# Nanobody mutations against a FixH family protein

Target, a FixH family protein from Actinomycetota: MVVSEPDPAYDVELQDIPSTRVIAYRLAVTRNGEPVTGAQVCLSADMTGMSAMGVTDDAVEVDTGIYEVAVRFAMAGPWDGTVLVSEGGAEPIAVPLSFDVSR

Starting nanobody, numbered sequentially along the chain: EVQLVESGGGVVQPGGSLRLSCVASRIDVRRSIMAWYRQTPGNQRDWLATILSESFKAYADSVKGRFTVSRDNAKNTVYLQMNSLRPEDTALYYCRDREDGYWGQGTLVTVSS

Predicted structure:
Amino acid sequence: MVVSEPDPAYDVELQDIPSTRVIAYRLAVTRNGEPVTGAQVCLSADMTGMSAMGVTDDAVEVDTGIYEVAVRFAMAGPWDGTVLVSEGGAEPIAVPLSFDVSR
Amino acid sequence: EVQLVESGGGVVQPGGSLRLSCVASRIDVRRSIMAWYRQTPGNQRDWLATILSESFKAYADSVKGRFTVSRDNAKNTVYLQMNSLRPEDTALYYCRDREDGYWGQGTLVTVSS
Repeated sequence: MVVSEPDPAYDVELQDIPSTRVIAYRLAVTRNGEPVTGAQVCLSADMTGMSAMGVTDDAVEVDTGIYEVAVRFAMAGPWDGTVLVSEGGAEPIAVPLSFDVSR
Repeated sequence: EVQLVESGGGVVQPGGSLRLSCVASRIDVRRSIMAWYRQTPGNQRDWLATILSESFKAYADSVKGRFTVSRDNAKNTVYLQMNSLRPEDTALYYCRDREDGYWGQGTLVTVSS
């Protein structure tokens, strides 16, 4: 039996260009187009095919619906990530996020 | 394929405690989104707790303050510490690797009044 998936109304936008030299990244989290405030947010990402290069960080809300993570992407290339969003007592929503990291 | 084996269930009186274990193979629990659920007959599985890291742990309101999720990366094992158990906690308890969506066989917890 397949358990139902997270609510598709959530969206996450990475607001900074990922590079090996940038160590702070902002994530805009929305539900049905509205900012999600007060949530617990975490980014987990791995370089495609190289899980040993992965990063994980819990975000800090720095503005309404804007969450900042402190991560260093060790290598340029494609990365696959998941952003977990947890709102008071509900099962965390997993939002996939794929991106390229530049030098 | 991912294999998850739950254990530690049993019969306990109200107010008692149990620790459930979920031993994983073919995944690294350190970097996996792991979660606990429970199910009673005729009902959908209810989410209880999720762990991604020592600082990212989330709980359903029904168990917050009584249940604690943790992991031991060296043993590739996730735990659910259940305290102050109530008869309504009687259920079959499952762990899940969220990325792959597979379930373990479950471990039965019975809290008898």

All structures and binding effects described here are computed predictions, not measurements.

## Arg31Tyr and Ile33Met

With Arg31Tyr and Ile33Met in CDR1, the candidate ranks about level with the starting design, which remains the working design. Arg31 forms a salt bridge with target Asp46, hydrogen-bonds to the Ser51 backbone and lies against Gly54; tyrosine makes no lasting contact. Met33 keeps isoleucine's contact with target Leu84, and the pose shifts. Either the arginine's contacts matter little or something offsets their loss.

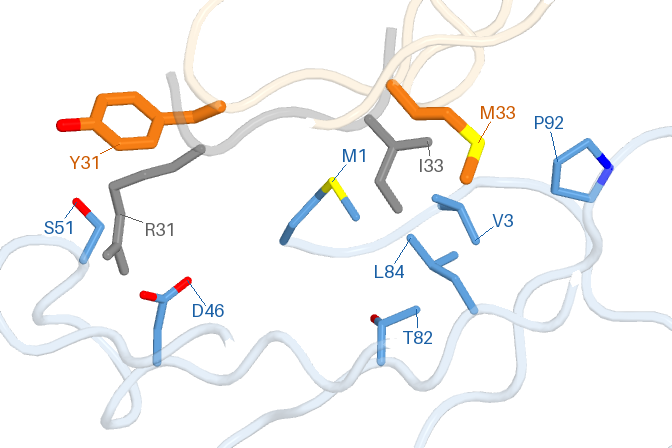
Arg31Tyr and Ile33Met near target Asp46, Ser51 and Leu84, with old side chains gray, new ones orange and target residues blue. The close-ups each come from a single predicted structure, whose polar contacts are dashed; some don't hold up in repeat predictions, and the text doesn't count them.

## Thr50Ala and Tyr59His

The CDR2 pair Thr50Ala and Tyr59His scores below the working design and is dropped. Thr50 rests on target Pro92, while Tyr59 only grazes Gly89. Alanine may cover the proline less well, but the candidate has no reliable pose in which to check this.

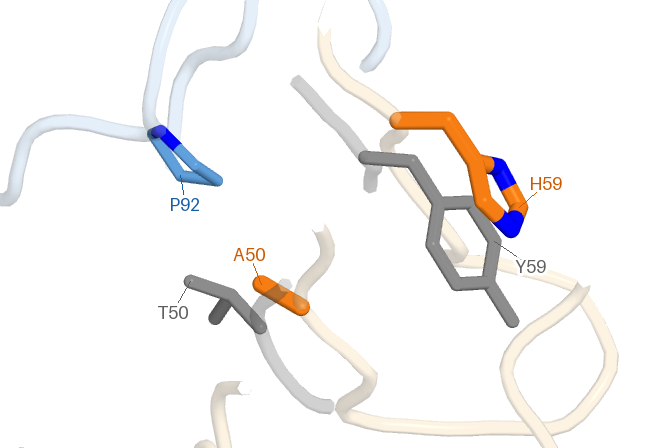
Thr50Ala and Tyr59His with target Pro92.

## Ile33Leu

Ile33Leu ranks better and becomes the working design. Leucine retains target Leu84 and also reaches Met1, while the backbone of binder Arg98 gains hydrogen bonds to target Ser4. Branching one carbon farther from the backbone may suit this hydrophobic patch better.

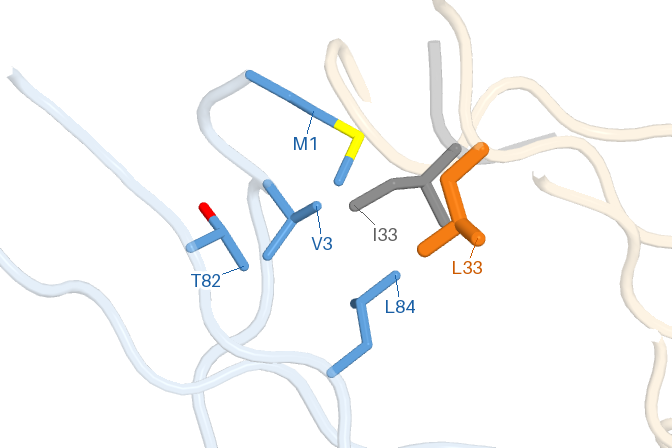
Ile33Leu among target Met1, Val3, Thr82 and Leu84.

## Tyr59Ser and Glu99Leu

Combining Tyr59Ser with Glu99Leu in CDR3 puts the candidate far below the working design, and neither is kept. Tyr59 has only its faint contact with target Gly89, and Glu99 lies against Met1. Those modest contacts do not explain so large a fall, and the new pose is too uncertain to interpret.

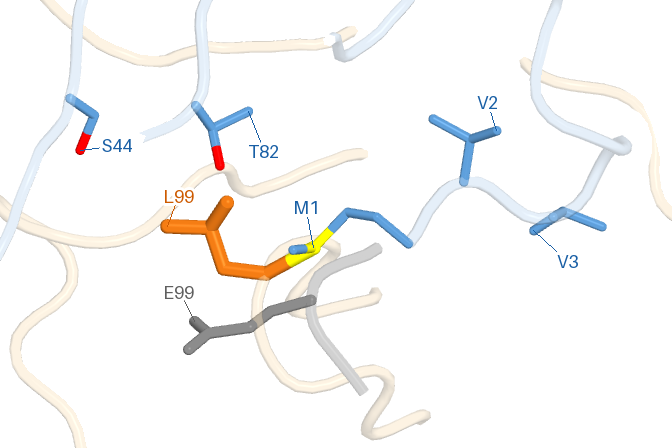
Glu99Leu near target Met1, Val2 and Val3.

## Leu33Tyr and Phe56Arg

Leu33Tyr with Phe56Arg ranks far worse and is discarded. In the working design, Leu33 touches target Met1 and Leu84, and CDR2's Phe56 spreads across Gln40, Val41, Cys42, Leu84 and Pro92. No dependable pose emerges. Tyrosine may crowd the first site, or a charged arginine may be a poor substitute for the ring on the largely nonpolar second.

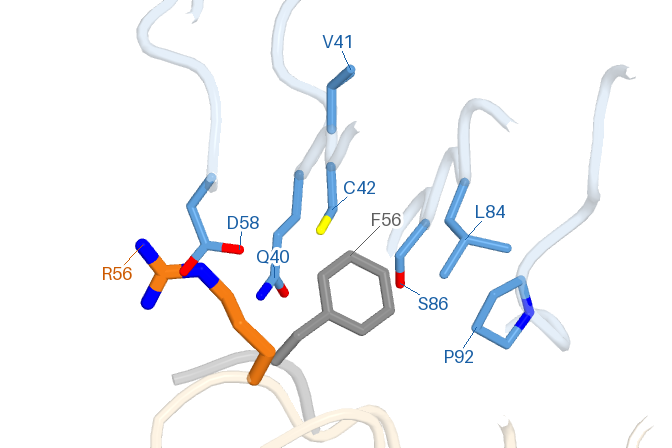
Phe56Arg, laid onto the earlier design's pose, with target Gln40, Val41, Cys42, Leu84 and Pro92.

## Ser53Gly and Ala58Val

The candidate carrying Ser53Gly and Ala58Val in CDR2 scores above the working design and replaces it. Alanine touches only target Pro92, whereas valine's two extra methyl groups also reach Gln40 and Ser86. Gly53 brushes target Thr56, where serine had no steady partner, and framework Trp47 gains target Gly89. Fuller packing at 58 is a plausible cause, though glycine's flexibility could also contribute.

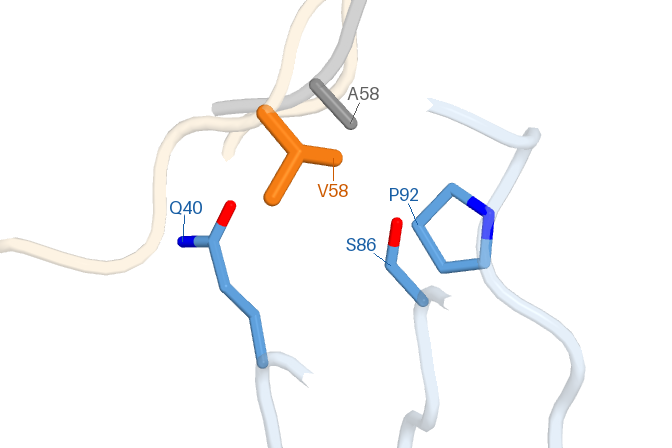
Ala58Val beside target Gln40, Ser86 and Pro92.

## Phe56Val

On its own, Phe56Val scores far below the working design and is rejected. Phenylalanine covers target Gln40, Val41, Cys42, Asp58, Leu84 and Pro92, and its backbone hydrogen-bonds to Asp58. Valine reaches just Cys42 and Thr56 of the target. The pose shifts, and binder Ser55 trades its hydrogen bond to Asp58 for one to Thr56. Hydrophobicity alone seems insufficient here without the breadth of a ring.

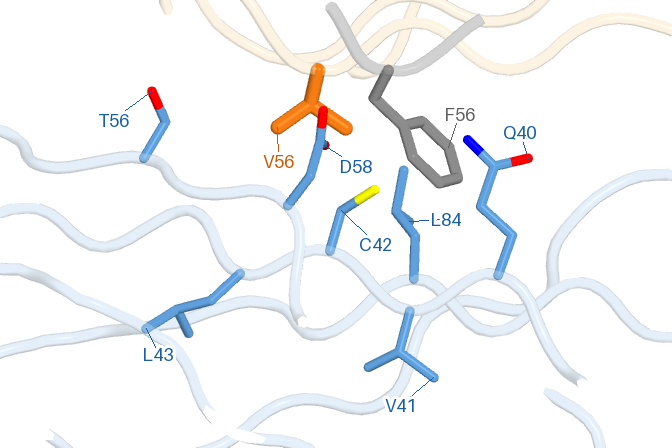
Phe56Val with target Gln40, Val41, Cys42, Thr56, Asp58 and Leu84.

## Arg31Lys, Tyr59Trp and Arg98Gly

Together, Arg31Lys, Tyr59Trp and Arg98Gly rank worse, so the working design stands. Lysine keeps the charge but loses the salt bridge to target Asp46. Gly98 gives up arginine's salt bridge to target Glu91, hydrogen bond to the Pro92 backbone and packing against Val3. Trp59, like tyrosine, merely skims target Gly89. Since position 31 has already lost its bridge without a net penalty, Arg98Gly is the likelier cause, though it is not isolated.

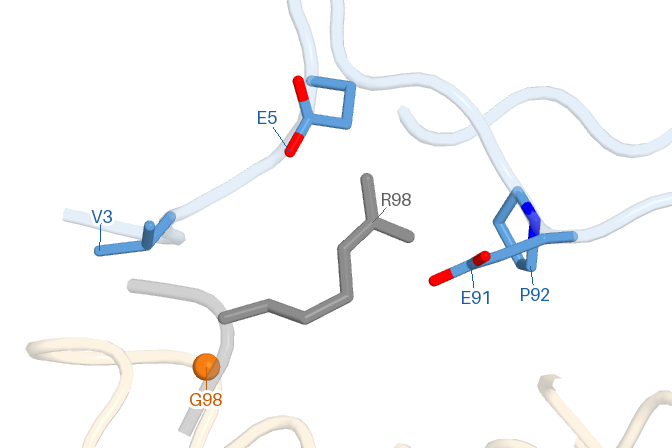
Arg98Gly near target Val3, Glu5, Glu91 and Pro92.

## Phe56Tyr

Phe56Tyr scores about the same as the working design and is not adopted. The ring keeps all of phenylalanine's contacts, and the residue adds a hydrogen bond to the backbone of target Gln40. A new hydrogen bond may only repay the cost of taking polar groups out of water.

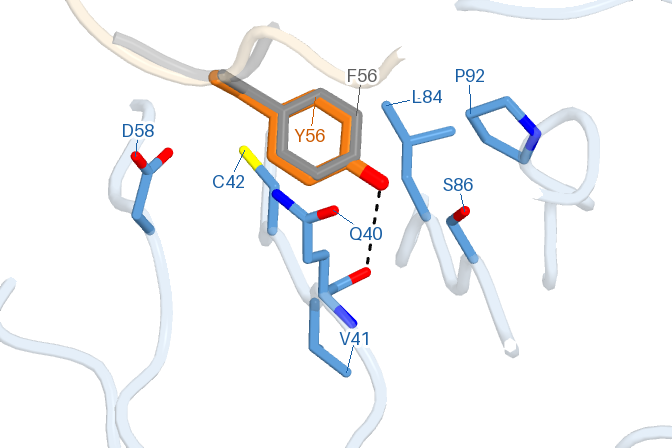
Phe56Tyr against target Gln40, Val41, Cys42, Asp58, Leu84 and Pro92.

## Phe56Tyr and Glu99Ser

Paired with Glu99Ser, Phe56Tyr ranks better, and both enter the working design. Tyr56 again bonds to the backbone of target Gln40. Glu99 has no stable contact at this stage, while serine lightly touches the target's first residues, Met1 to Ser4. Because tyrosine alone is neutral, the gain points to Glu99Ser or the combination. Removing a negative charge may help against this acidic target.

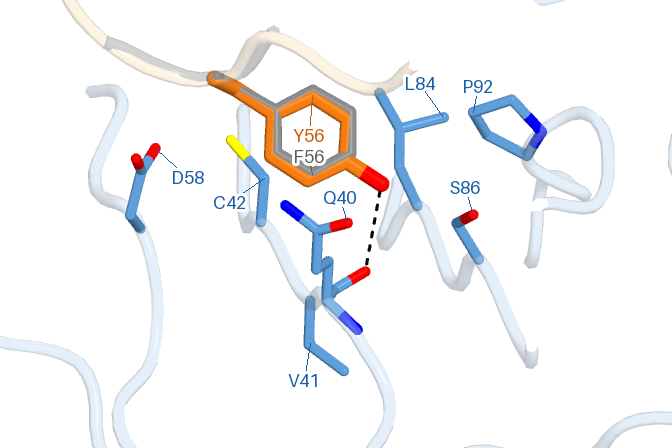
Phe56Tyr with target Gln40, Val41, Cys42, Leu84 and Pro92.

## Leu52Phe, Val58Ala and Ser99Leu

A candidate with Leu52Phe, Val58Ala and Ser99Leu ranks far worse and is set aside. In the working design, CDR2's Leu52 sits against target Met1 and Leu84, Val58 against Gln40 and Pro92, and Ser99 near the target's N-terminus. Added bulk at 52 or 99 and lost packing at 58 are all possible causes, but no trustworthy pose distinguishes them.

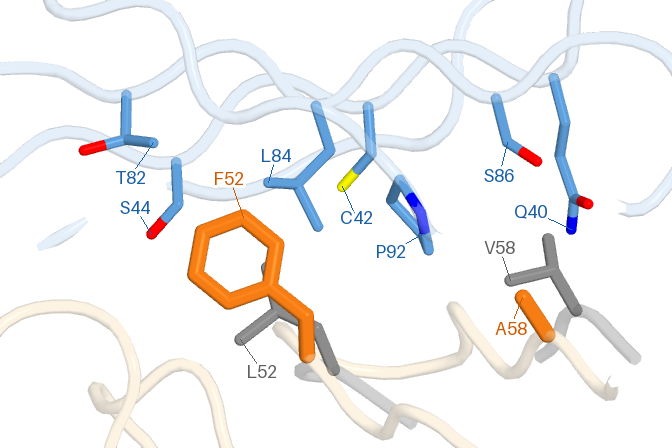
Leu52Phe and Val58Ala with target Gln40, Cys42, Ser44, Leu84 and Pro92.

## Ser32Ala

Ser32Ala in CDR1 leaves the ranking essentially unchanged and is not carried forward. Neither side chain holds a contact with the target, so the hydroxyl appears dispensable. Binder Leu52 picks up target Thr56 without evident benefit.

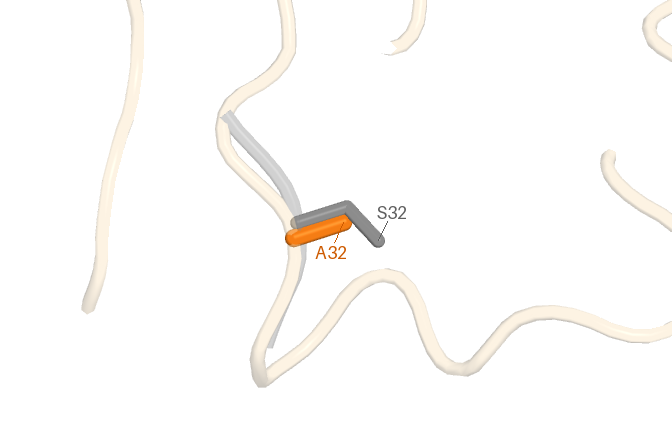
Ser32Ala, with no target residue close enough to be drawn.

## Leu33Gln and Tyr59Phe

Leu33Gln and Tyr59Phe score below the working design, which is retained. Leucine here contacts target Val3 and Leu84, and glutamine keeps only Leu84. Phe59 grazes target Gly89 just as tyrosine does. A polar amide on a hydrophobic patch is the more apparent fault, although the lost hydroxyl at 59 could matter too.

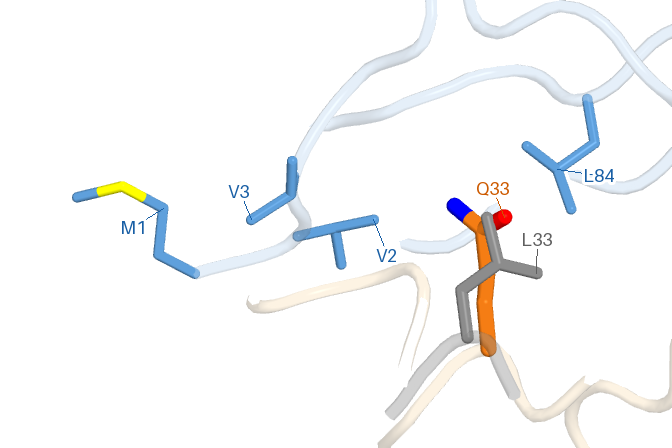
Leu33Gln near target Met1, Val3 and Leu84.

## Leu52Arg, Ser55Lys and Tyr56Pro

With Leu52Arg, Ser55Lys and Tyr56Pro, the candidate scores far below the working design and goes no further. Its placement on the target is unreliable. The mutations remove the leucine touching target Met1 and Leu84, the serine bonded to Asp58, and the broad aromatic ring. Proline also lacks a backbone NH and constrains the loop. Any of these could disrupt CDR2.

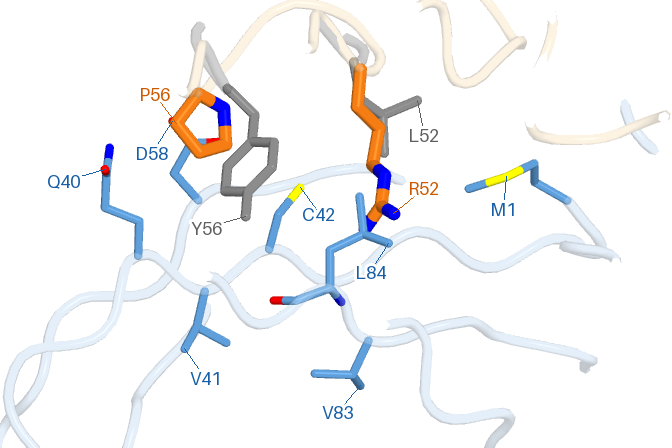
Tyr56Pro and Leu52Arg, laid onto the earlier design's pose, with target Met1, Gln40, Cys42, Asp58 and Leu84.

## Tyr56Phe, Val58Ala and Ser99Trp

The combination of Tyr56Phe, Val58Ala and Ser99Trp ranks worse and is not kept. Phe56 preserves most of the ring's packing but loses the hydrogen bond to target Gln40, and Ala58 retreats to Pro92 alone. Trp99 spreads over target Met1, Val3, Ser44 and Thr82. That added contact either fails to offset the losses or is itself unfavorable.

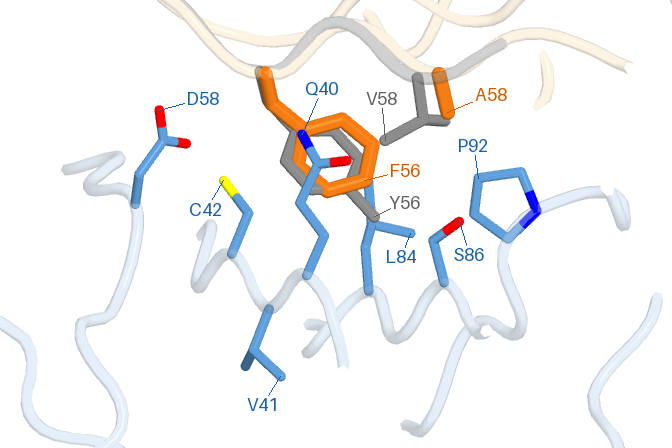
Tyr56Phe and Val58Ala with target Gln40, Val41, Cys42, Leu84 and Pro92.

## Ser32Ala, Lys57Arg and Asp100Thr

Ser32Ala, Lys57Arg and Asp100Thr together score above the working design and are all adopted. Positions 32 and 100 have no steady target contact before or after, and Arg57 brushes target Gln40 as lysine does, so these contacts do not explain the gain. Ser32Ala is neutral alone, which points to the other mutations or the combination. Removing another acidic side chain may reduce repulsion from the target.

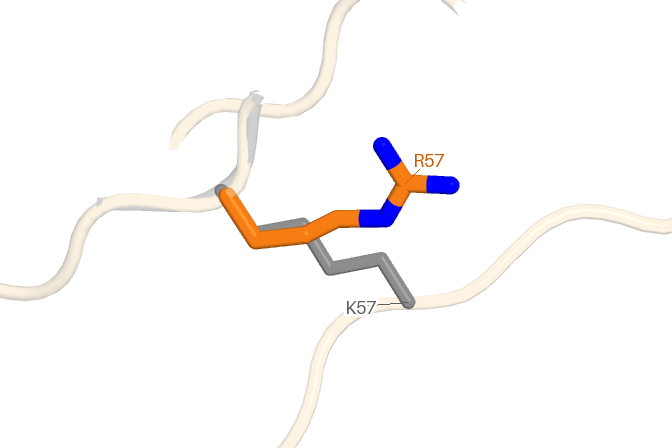
Lys57Arg, with no target residue close enough to be drawn.

## The resulting design

This last candidate is the best overall and ranks far better than the start, with a confidently predicted interface. It carries Ser32Ala, Ile33Leu, Ser53Gly, Phe56Tyr, Lys57Arg, Ala58Val, Glu99Ser and Asp100Thr.

Final sequence: EVQLVESGGGVVQPGGSLRLSCVASRIDVRRALMAWYRQTPGNQRDWLATILGESYRVYADSVKGRFTVSRDNAKNTVYLQMNSLRPEDTALYYCRDRSTGYWGQGTLVTVSS

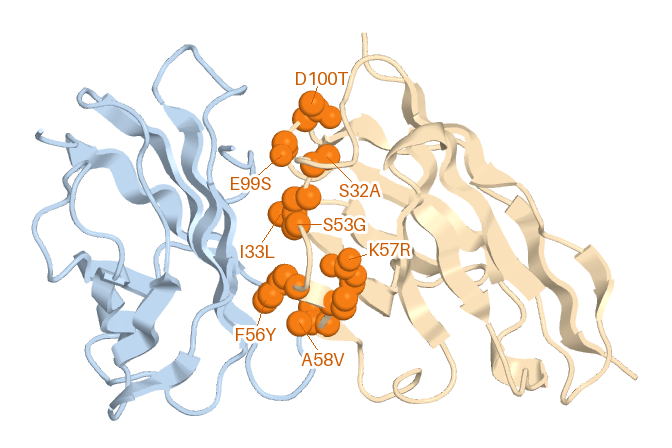
The final complex, with the target pale blue, the binder pale orange and side chains that differ from the start as orange spheres.

## What the target wants from a binder

The predictions favor close hydrophobic packing around target Leu84 and Pro92. The clearest requirement is an aromatic ring, tyrosine or phenylalanine, at binder position 56, spanning those residues and the Gln40 to Cys42 strand. Leucine is preferred at 33, and valine appears to suit 58. Binder Trp47, Thr50 and Leu52 complete the modelled surface, though none is tested alone.

Polar contacts meet the target's acidic groups: binder Arg98 and Tyr37 engage Glu91, Ser55 bonds to Asp58, Arg96 pairs with Glu5, and the possibly replaceable Arg31 pairs with Asp46. Small, uncharged residues at binder positions 99 and 100 accompany better rankings.

Above all, the predictions argue against losing the ring at 56. More tentatively, because these mutations come in groups, they disfavor glutamine or tyrosine at 33, larger side chains at 52, bulky hydrophobic residues at 99, and replacing Arg98 or Tyr59.